Side-chain substitutions in a nanobody against a TfoX N-terminal domain protein

The target is a TfoX N-terminal domain-containing protein from Micrococcaceae: MSMQFPTPEAMGEFQRIARATLGEGIVEGKMFGKDALKYESKAIACLLEDVMGFKVGRGSEAMRTAMGYPGAELFDPSGQGRPFRDWVGVPESSMSHWETLLRAALTAAHAADDEP

The starting binder is a 124-residue nanobody: QVQLVESGGGLVQPGGSLRLSCVASGFTFSTSTYIWMGWFRQAPGKEREGLSLIRVSGFLSTSYSDSVKGRFTISRDNAKNTVYLQMNSLKPEDTAVYYCVAYDLSGRPIKTYWGQGTQVTVSS

This is the structural model for those sequences.
Amino acid sequence: MSMQFPTPEAMGEFQRIARATLGEGIVEGKMFGKDALKYESKAIACLLEDVMGFKVGRGSEAMRTAMGYPGAELFDPSGQGRPFRDWVGVPESSMSHWETLLRAALTAAHAADDEP
Amino acid sequence: QVQLVESGGGLVQPGGSLRLSCVASGFTFSTSTYIWMGWFRQAPGKEREGLSLIRVSGFLSTSYSDSVKGRFTISRDNAKNTVYLQMNSLKPEDTAVYYCVAYDLSGRPIKTYWGQGTQVTVSS
Repeated sequence: MSMQFPTPEAMGEFQRIARATLGEGIVEGKMFGKDALKYESKAIACLLEDVMGFKVGRGSEAMRTAMGYPGAELFDPSGQGRPFRDWVGVPESSMSHWETLLRAALTAAHAADDEP
Repeated sequence: QVQLVESGGGLVQPGGSLRLSCVASGFTFSTSTYIWMGWFRQAPGKEREGLSLIRVSGFLSTSYSDSVKGRFTISRDNAKNTVYLQMNSLKPEDTAVYYCVAYDLSGRPIKTYWGQGTQVTVSS
């Protein structure tokens, strides 16, 4: 039987980032029952236990950079080998990168908003 | 000084229900945006096992272990500075001492507070 909820360290950093970005149109919410950060009602980040996922876009520069961080891989919230191709998951051991990745996900979301 | 006091344990038959309470003092839920509370349990001869967590104020956020998901429900009453664990469909393997925990995540190191525990026994 495994524990399937966030570590205190992961929860703490998630909450710090949520507060730091509160005035940028990002609000807390849920994605598949997990804590998430949303922009205009769409999830752009999600905390799954000790991994935080970020919607940075398939093939983006942010994706390529993030895949080089220790333990990073495509985000697989189901755990069934069916990751989201436009989301990168970054473990708590690399959590120093989480805030930067949230801002990359926000930039990606802004680009989608600007399209006619 | 943070203190956590559990109550609500006891003897119950398989399939029964109990509701545990954890009253917190030394902080106020409504102003404590960096505090999570929750429940762990420890059966004789086993390691302490995490069951559920809840954020005590602000955006409501709850988490459950697979062993209790669907059977146990965590909730809060901020006016009473209290967290609850509603335990349904109890099984003999739920027999343990149940501990309330609080994590203060506002700084480093993270501060952890434990209650003294309340015994739950599920037996026919």

Residues are numbered sequentially along each chain, without an antibody numbering scheme. The target site has a helical part, including P8, M11, G12, Q15 and R19, with F5 in the preceding loop. Its strands contribute G29 and the charged residues E28, K30, K34 and D35. At the start, the nanobody's CDR1 and CDR3 loops meet the helical part, while CDR2 spans both parts.

All structures here are computed, and each reported effect comes from a model's assessment of the interface, with nothing measured. Each candidate is built from and compared with the parent sequence, meaning the best design so far.

Candidate 1. The variant with R55L and F59I shows a large loss in predicted affinity. In the parent's CDR2, R55 forms a salt bridge with target E28 and rests against target Q15, while F59 lies across target E28, G29 and K30. The model cannot place the variant reliably, so its contacts are unknown. Leucine cannot pair with a carboxylate, which is a plausible cause, although the two substitutions are not separated.

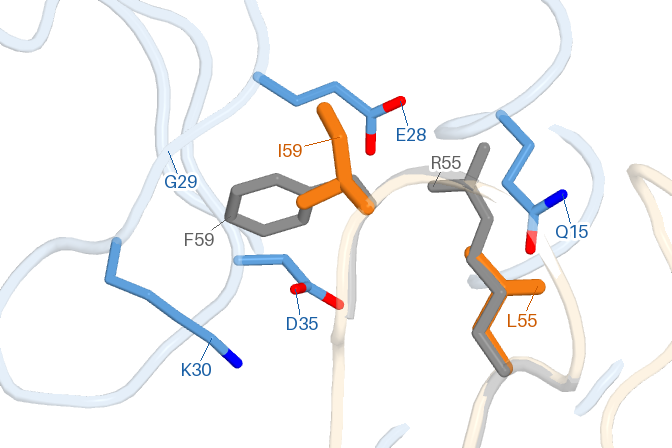
R55L and F59I laid onto the parent's pose, with old side chains in gray, new ones in orange, and target Q15, E28, G29, K30 and D35 in blue. Each close-up shows one of several predicted models, with close polar atoms joined by dashes; the description keeps to bonds found in a majority of the models.

Candidate 2. With T33Y and R55T, the nanobody is predicted to bind far more weakly than the parent sequence. T33 in CDR1 makes a backbone hydrogen bond to target Q15, which tyrosine could in principle keep. Threonine at binder position 55, however, is short and neutral and cannot reproduce the salt bridge to target E28. No dependable pose emerges to show whether the tyrosine's bulk also matters.

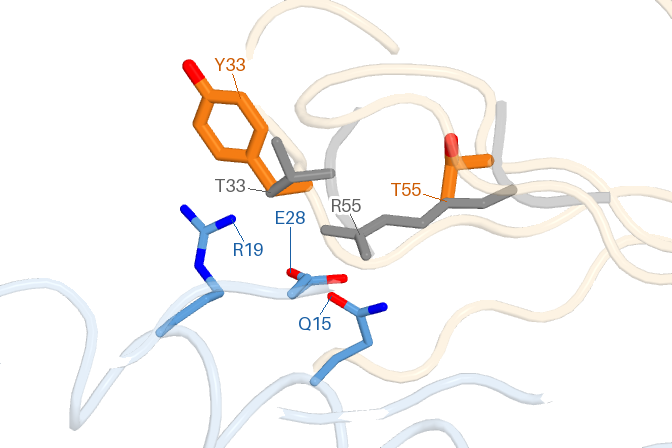
T33Y and R55T with target Q15, R19 and E28.

Candidate 3. The combination of W36M and F59W is unfavorable for predicted binding. W36 in CDR1 touches target M11 and Q15 and hydrogen-bonds to the latter, whereas methionine keeps only the M11 contact. The larger ring at binder position 59 still covers target E28 and G29 but leaves K30. Binder T33 also loses its bond to target Q15, and binder L53 parts from target M11. The cost may be spread over these losses.

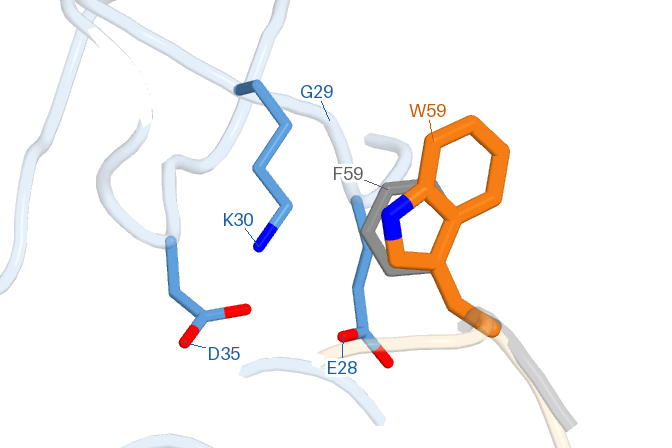
F59W with target E28, G29, K30 and D35.

Candidate 4. For R55G with F59N, predicted affinity drops sharply. Glycine removes the side chain that pairs with target E28, and asparagine puts a small amide where a ring lay along the target strand. The resulting pose is too uncertain to divide the blame.

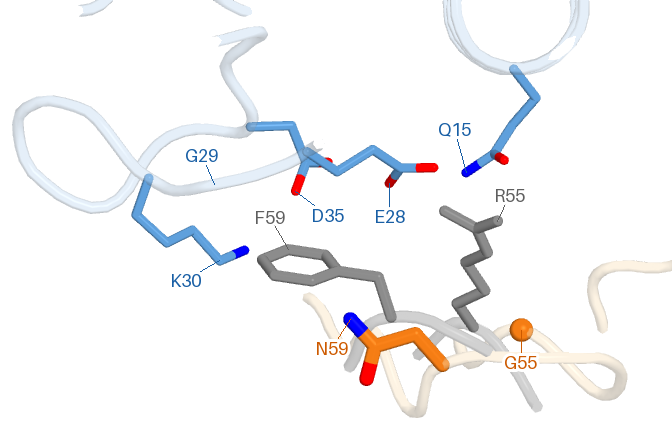
R55G and F59N with target Q15, E28, G29, K30 and D35.

Candidate 5. The T31S variant's computed affinity stays about level with the parent's. This CDR1 position has no persistent target contact with either residue, so removing a methyl group presumably changes little at the interface. The parent keeps T31.

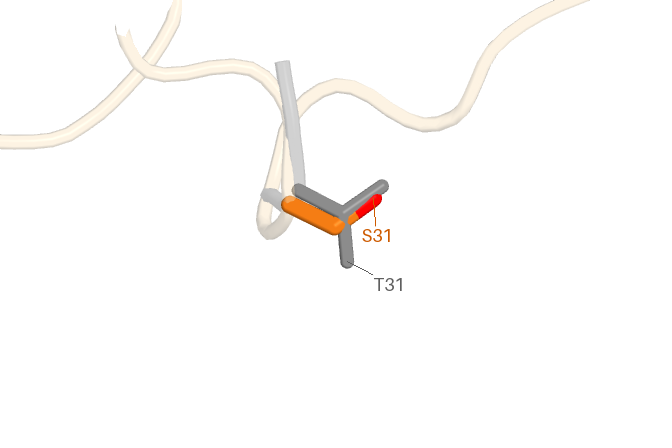
T31S, with no target residue near enough to be drawn.

Candidate 6. Y34F together with S61R gives a large predicted loss of affinity. The parent's Y34, in CDR1, leans on target Q15 and R19, and its S61, in CDR2, hydrogen-bonds to target K30 and D35. Phenylalanine keeps the ring, while arginine brings bulk and positive charge near a target lysine. The arginine looks the more disruptive, but without a trustworthy pose this remains an inference.

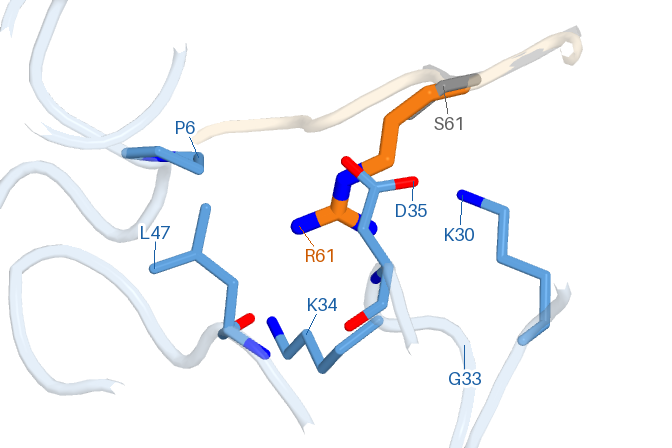
S61R laid onto the parent's pose, with target P6, K30, G33, K34, D35 and L47.

Candidate 7. A binder carrying R55Y and T62Y is expected to bind much more weakly than its parent. T62 in CDR2 only grazes target K30, and tyrosine there needs considerably more room. Tyrosine at binder position 55 offers size but no positive charge for target E28. The model settles on no clear arrangement, and either change could contribute.

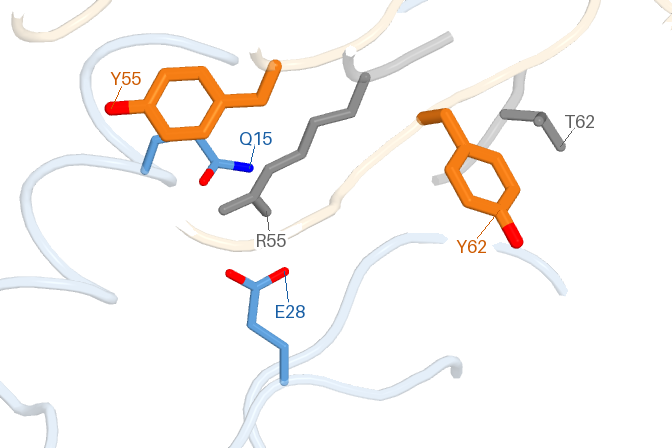
R55Y and T62Y with target Q15 and E28.

Candidate 8. R55Q with F59S is strongly unfavorable for modelled binding. Glutamine can donate hydrogen bonds, but it is shorter than arginine and cannot form a salt bridge with target E28. Serine gives up most of the surface that F59 laid on the target strand. The variant's own contacts cannot be read reliably.

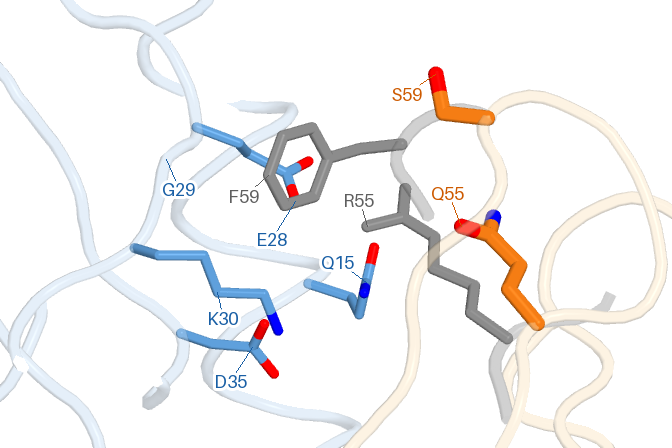
R55Q and F59S with target Q15, E28, G29, K30 and D35.

Candidate 9. Predicted affinity for the F59E variant goes up. Where phenylalanine covered target E28, G29 and K30, glutamate only brushes the last two. In the binder's framework, F40 gains contact with target F5, and S63 moves from target F5 to P6. Binder T33 and W36 lose their hydrogen bonds to target Q15. The local contacts do not explain the gain, though shedding the ring may let the nanobody seat differently. F59E joins the parent sequence.

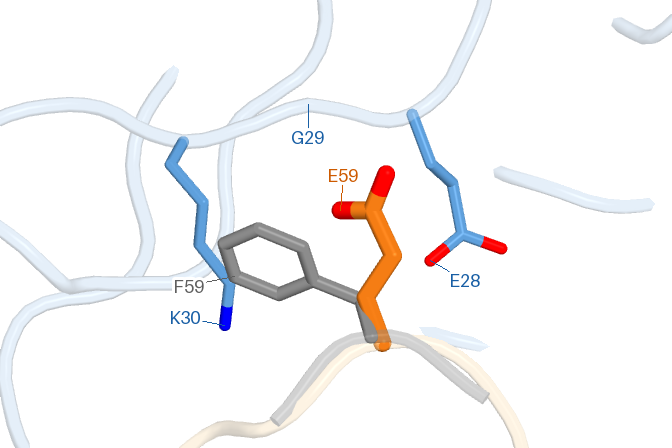
F59E with target E28, G29 and K30, the previous binder laid onto the new pose.

Candidate 10. With W36R and L53V, expected affinity sinks far below that of the parent. Binder W36 rests on target M11, and L53 in CDR2 touches target F5, P6 and M11. Introducing a charge and shortening a hydrophobic side chain probably suits this nonpolar patch poorly, although there is no reliable complex to inspect.

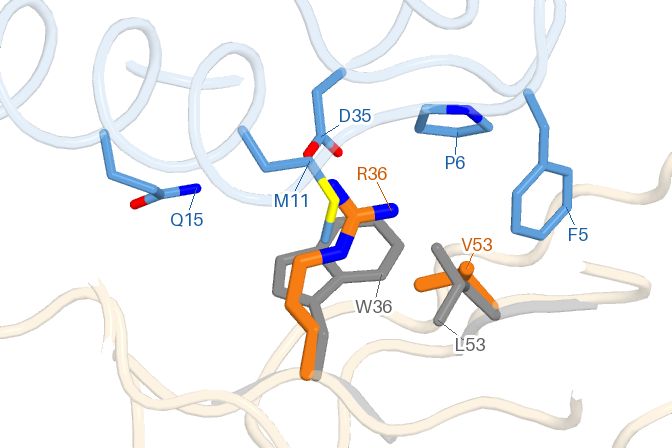
W36R and L53V laid onto the parent's pose, with target F5, P6, M11, Q15 and D35.

Candidate 11. R55S with R108E brings a large loss in computed affinity. Both arginines form salt bridges in the parent: R55 with target E28, and R108, in CDR3, with target E13. Glutamate could relieve the repulsion between binder R108 and nearby target R16, but it would face the acidic E13 instead. The pose is uncertain, and neither substitution can be singled out.

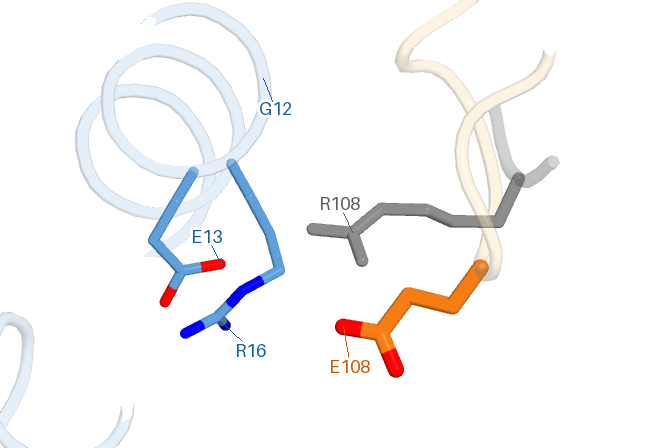
R108E with target G12, E13 and R16.

Candidate 12. With Y34T and L60G, the binder is predicted to bind far more strongly than the parent sequence. Its Y34 lay against target R19, whereas threonine touches and hydrogen-bonds to target Q15. In CDR2, the backbone hydrogen bond to target K30 passes from position 60 to E59, leaving G60 only in light contact. Binder R55 adds packing and a salt bridge with target D35, while binder S61 loses its bond to target K30 and binder R108 its bridge to target E13. Glycine may let CDR2 settle closer, and threonine may fit the helix better, but the credit belongs to the pair. Both are carried forward.

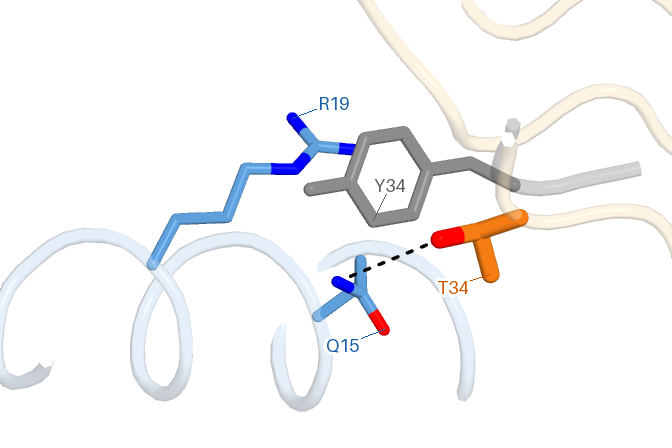
Y34T with target Q15 and R19.

Candidate 13. E59L with G107L is roughly neutral for predicted binding. Leucine, like glutamate, lies on target G29 and K30 and keeps the backbone bond to K30, suggesting that this contact needs no negative charge. Position 107 in CDR3 has no lasting target contact before or after. Binder R108 gains a hydrogen bond to target Q15, and binder R55 loses its packing against target D35. Neither substitution is retained.

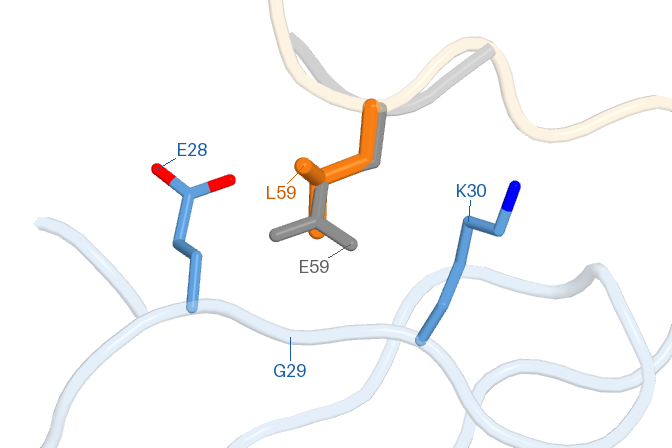
E59L with target E28, G29 and K30.

Candidate 14. Predicted affinity for the S61R variant falls steeply. The parent's serine sits against target K34 and hydrogen-bonds to both the backbone and side chain of target D35. The variant has no convincing pose. Although arginine can pair with aspartate, it is probably too large for this close approach, which would also fit candidate 6.

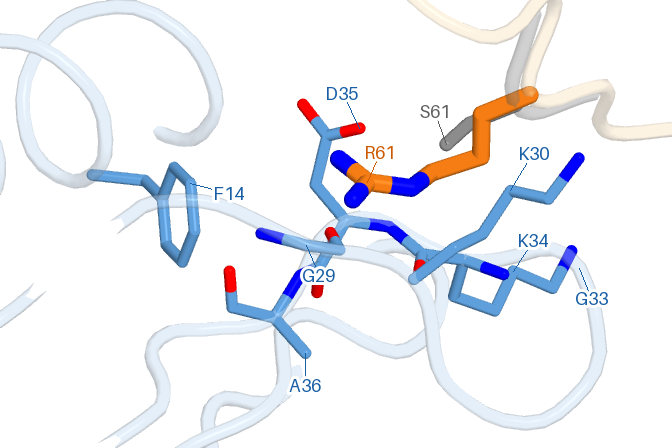
S61R laid onto the parent's pose, with target F14, G29, K30, G33, K34, D35 and A36.

Candidate 15. The R108G variant's modelled affinity sinks far below the parent's. Binder R108 lies over target G12 and hydrogen-bonds to its backbone. A glycine in a helix leaves the main chain accessible, and a long arginine can both cover it and bond to it. The substitution removes that reach and may also loosen CDR3, and the model no longer places the binder with confidence.

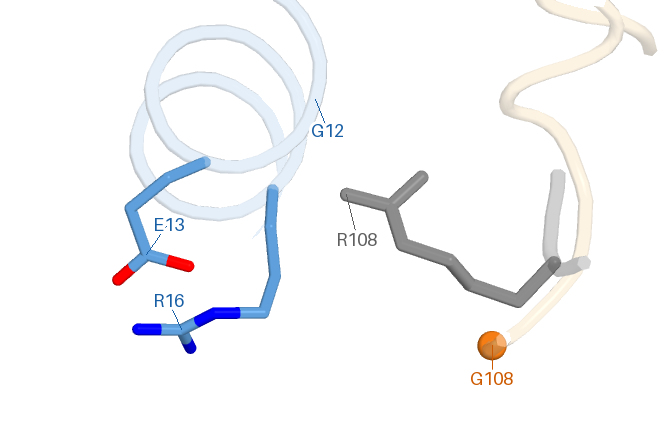
R108G with target G12, E13 and R16.

Candidate 16. W36F leads to a large loss of predicted affinity. Phenylalanine keeps contact with target M11 and adds target Q15, but the pose shifts. Binder R55 loses its packing and salt bridge with target D35, and binder E59 loses its backbone bond to target K30. New hydrogen bonds from binder T62 and S63 to target K30, and a bridge from binder R108 to target E13, apparently do not compensate. The larger tryptophan ring may set the nanobody's position on the target.

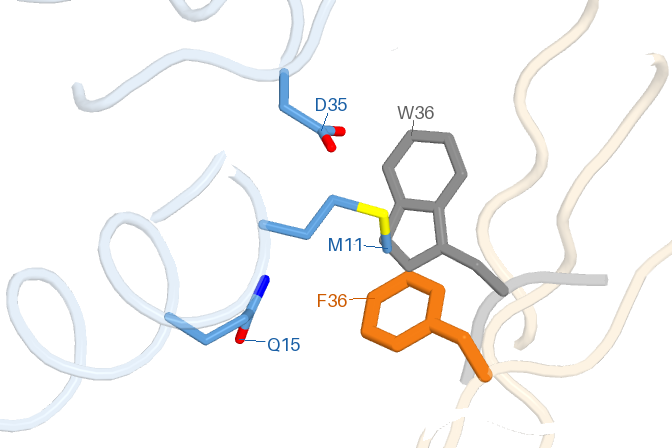
W36F with target M11, Q15 and D35.

Candidate 17. With R55T and R108H, the nanobody is expected to bind far more weakly than the parent sequence. Threonine cannot keep the salt bridges to target E28 and D35. Histidine, shorter than arginine and mostly neutral, is unlikely to reach target G12 in the same way. Both may contribute, but the variant has no well-defined pose to confirm it.

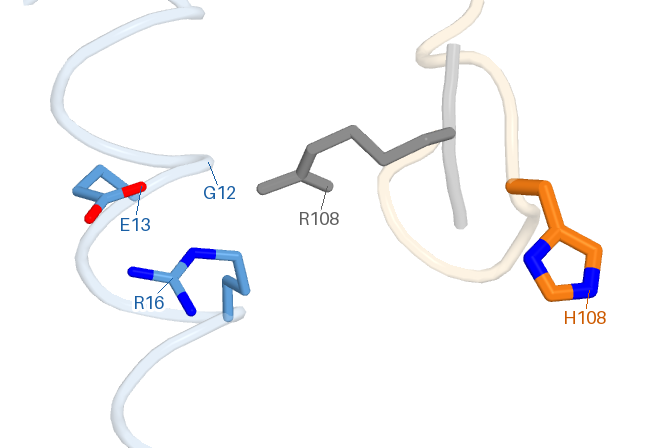
R108H laid onto the parent's pose, with target G12, E13 and R16.

The best design overall is candidate 12, which carries Y34T, F59E and L60G. Its interface is modelled with confidence, and its predicted binding is far better than that of the starting nanobody.

Its sequence is: QVQLVESGGGLVQPGGSLRLSCVASGFTFSTSTTIWMGWFRQAPGKEREGLSLIRVSGEGSTSYSDSVKGRFTISRDNAKNTVYLQMNSLKPEDTAVYYCVAYDLSGRPIKTYWGQGTQVTVSS

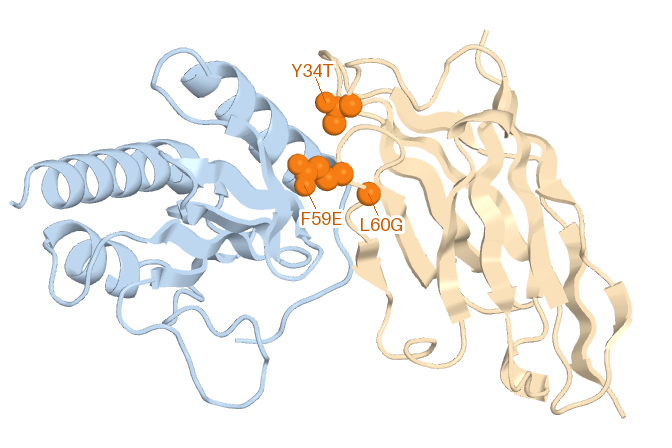
The final complex, with the target in pale blue, the binder in pale orange and the side chains that differ from the start as orange spheres.

On the target's strands, the predictions favor a long, positive side chain at binder position 55, where arginine pairs with target E28 and D35. Every candidate that replaces it fares far worse, although each carries a second substitution. They also favor a small hydrogen-bonding residue at binder position 61, with serine strongly preferred to arginine beside target K34 and D35. At binder position 59, glutamate is preferred to phenylalanine, and leucine appears to serve about as well as glutamate in the final setting.

On the helical part, the predictions favor binder W36 against target M11 and binder R108 over target G12, each supported by a single substitution. Binder F40, L53, Y103, L105 and I110 supply nonpolar contact around target F5, P8 and M11, though none is tested alone. Threonine at binder position 34, facing target Q15, is favored together with glycine at position 60. The changes to avoid, by these predictions, are removing either interface arginine, crowding position 61, and shrinking or charging the side chain at position 36.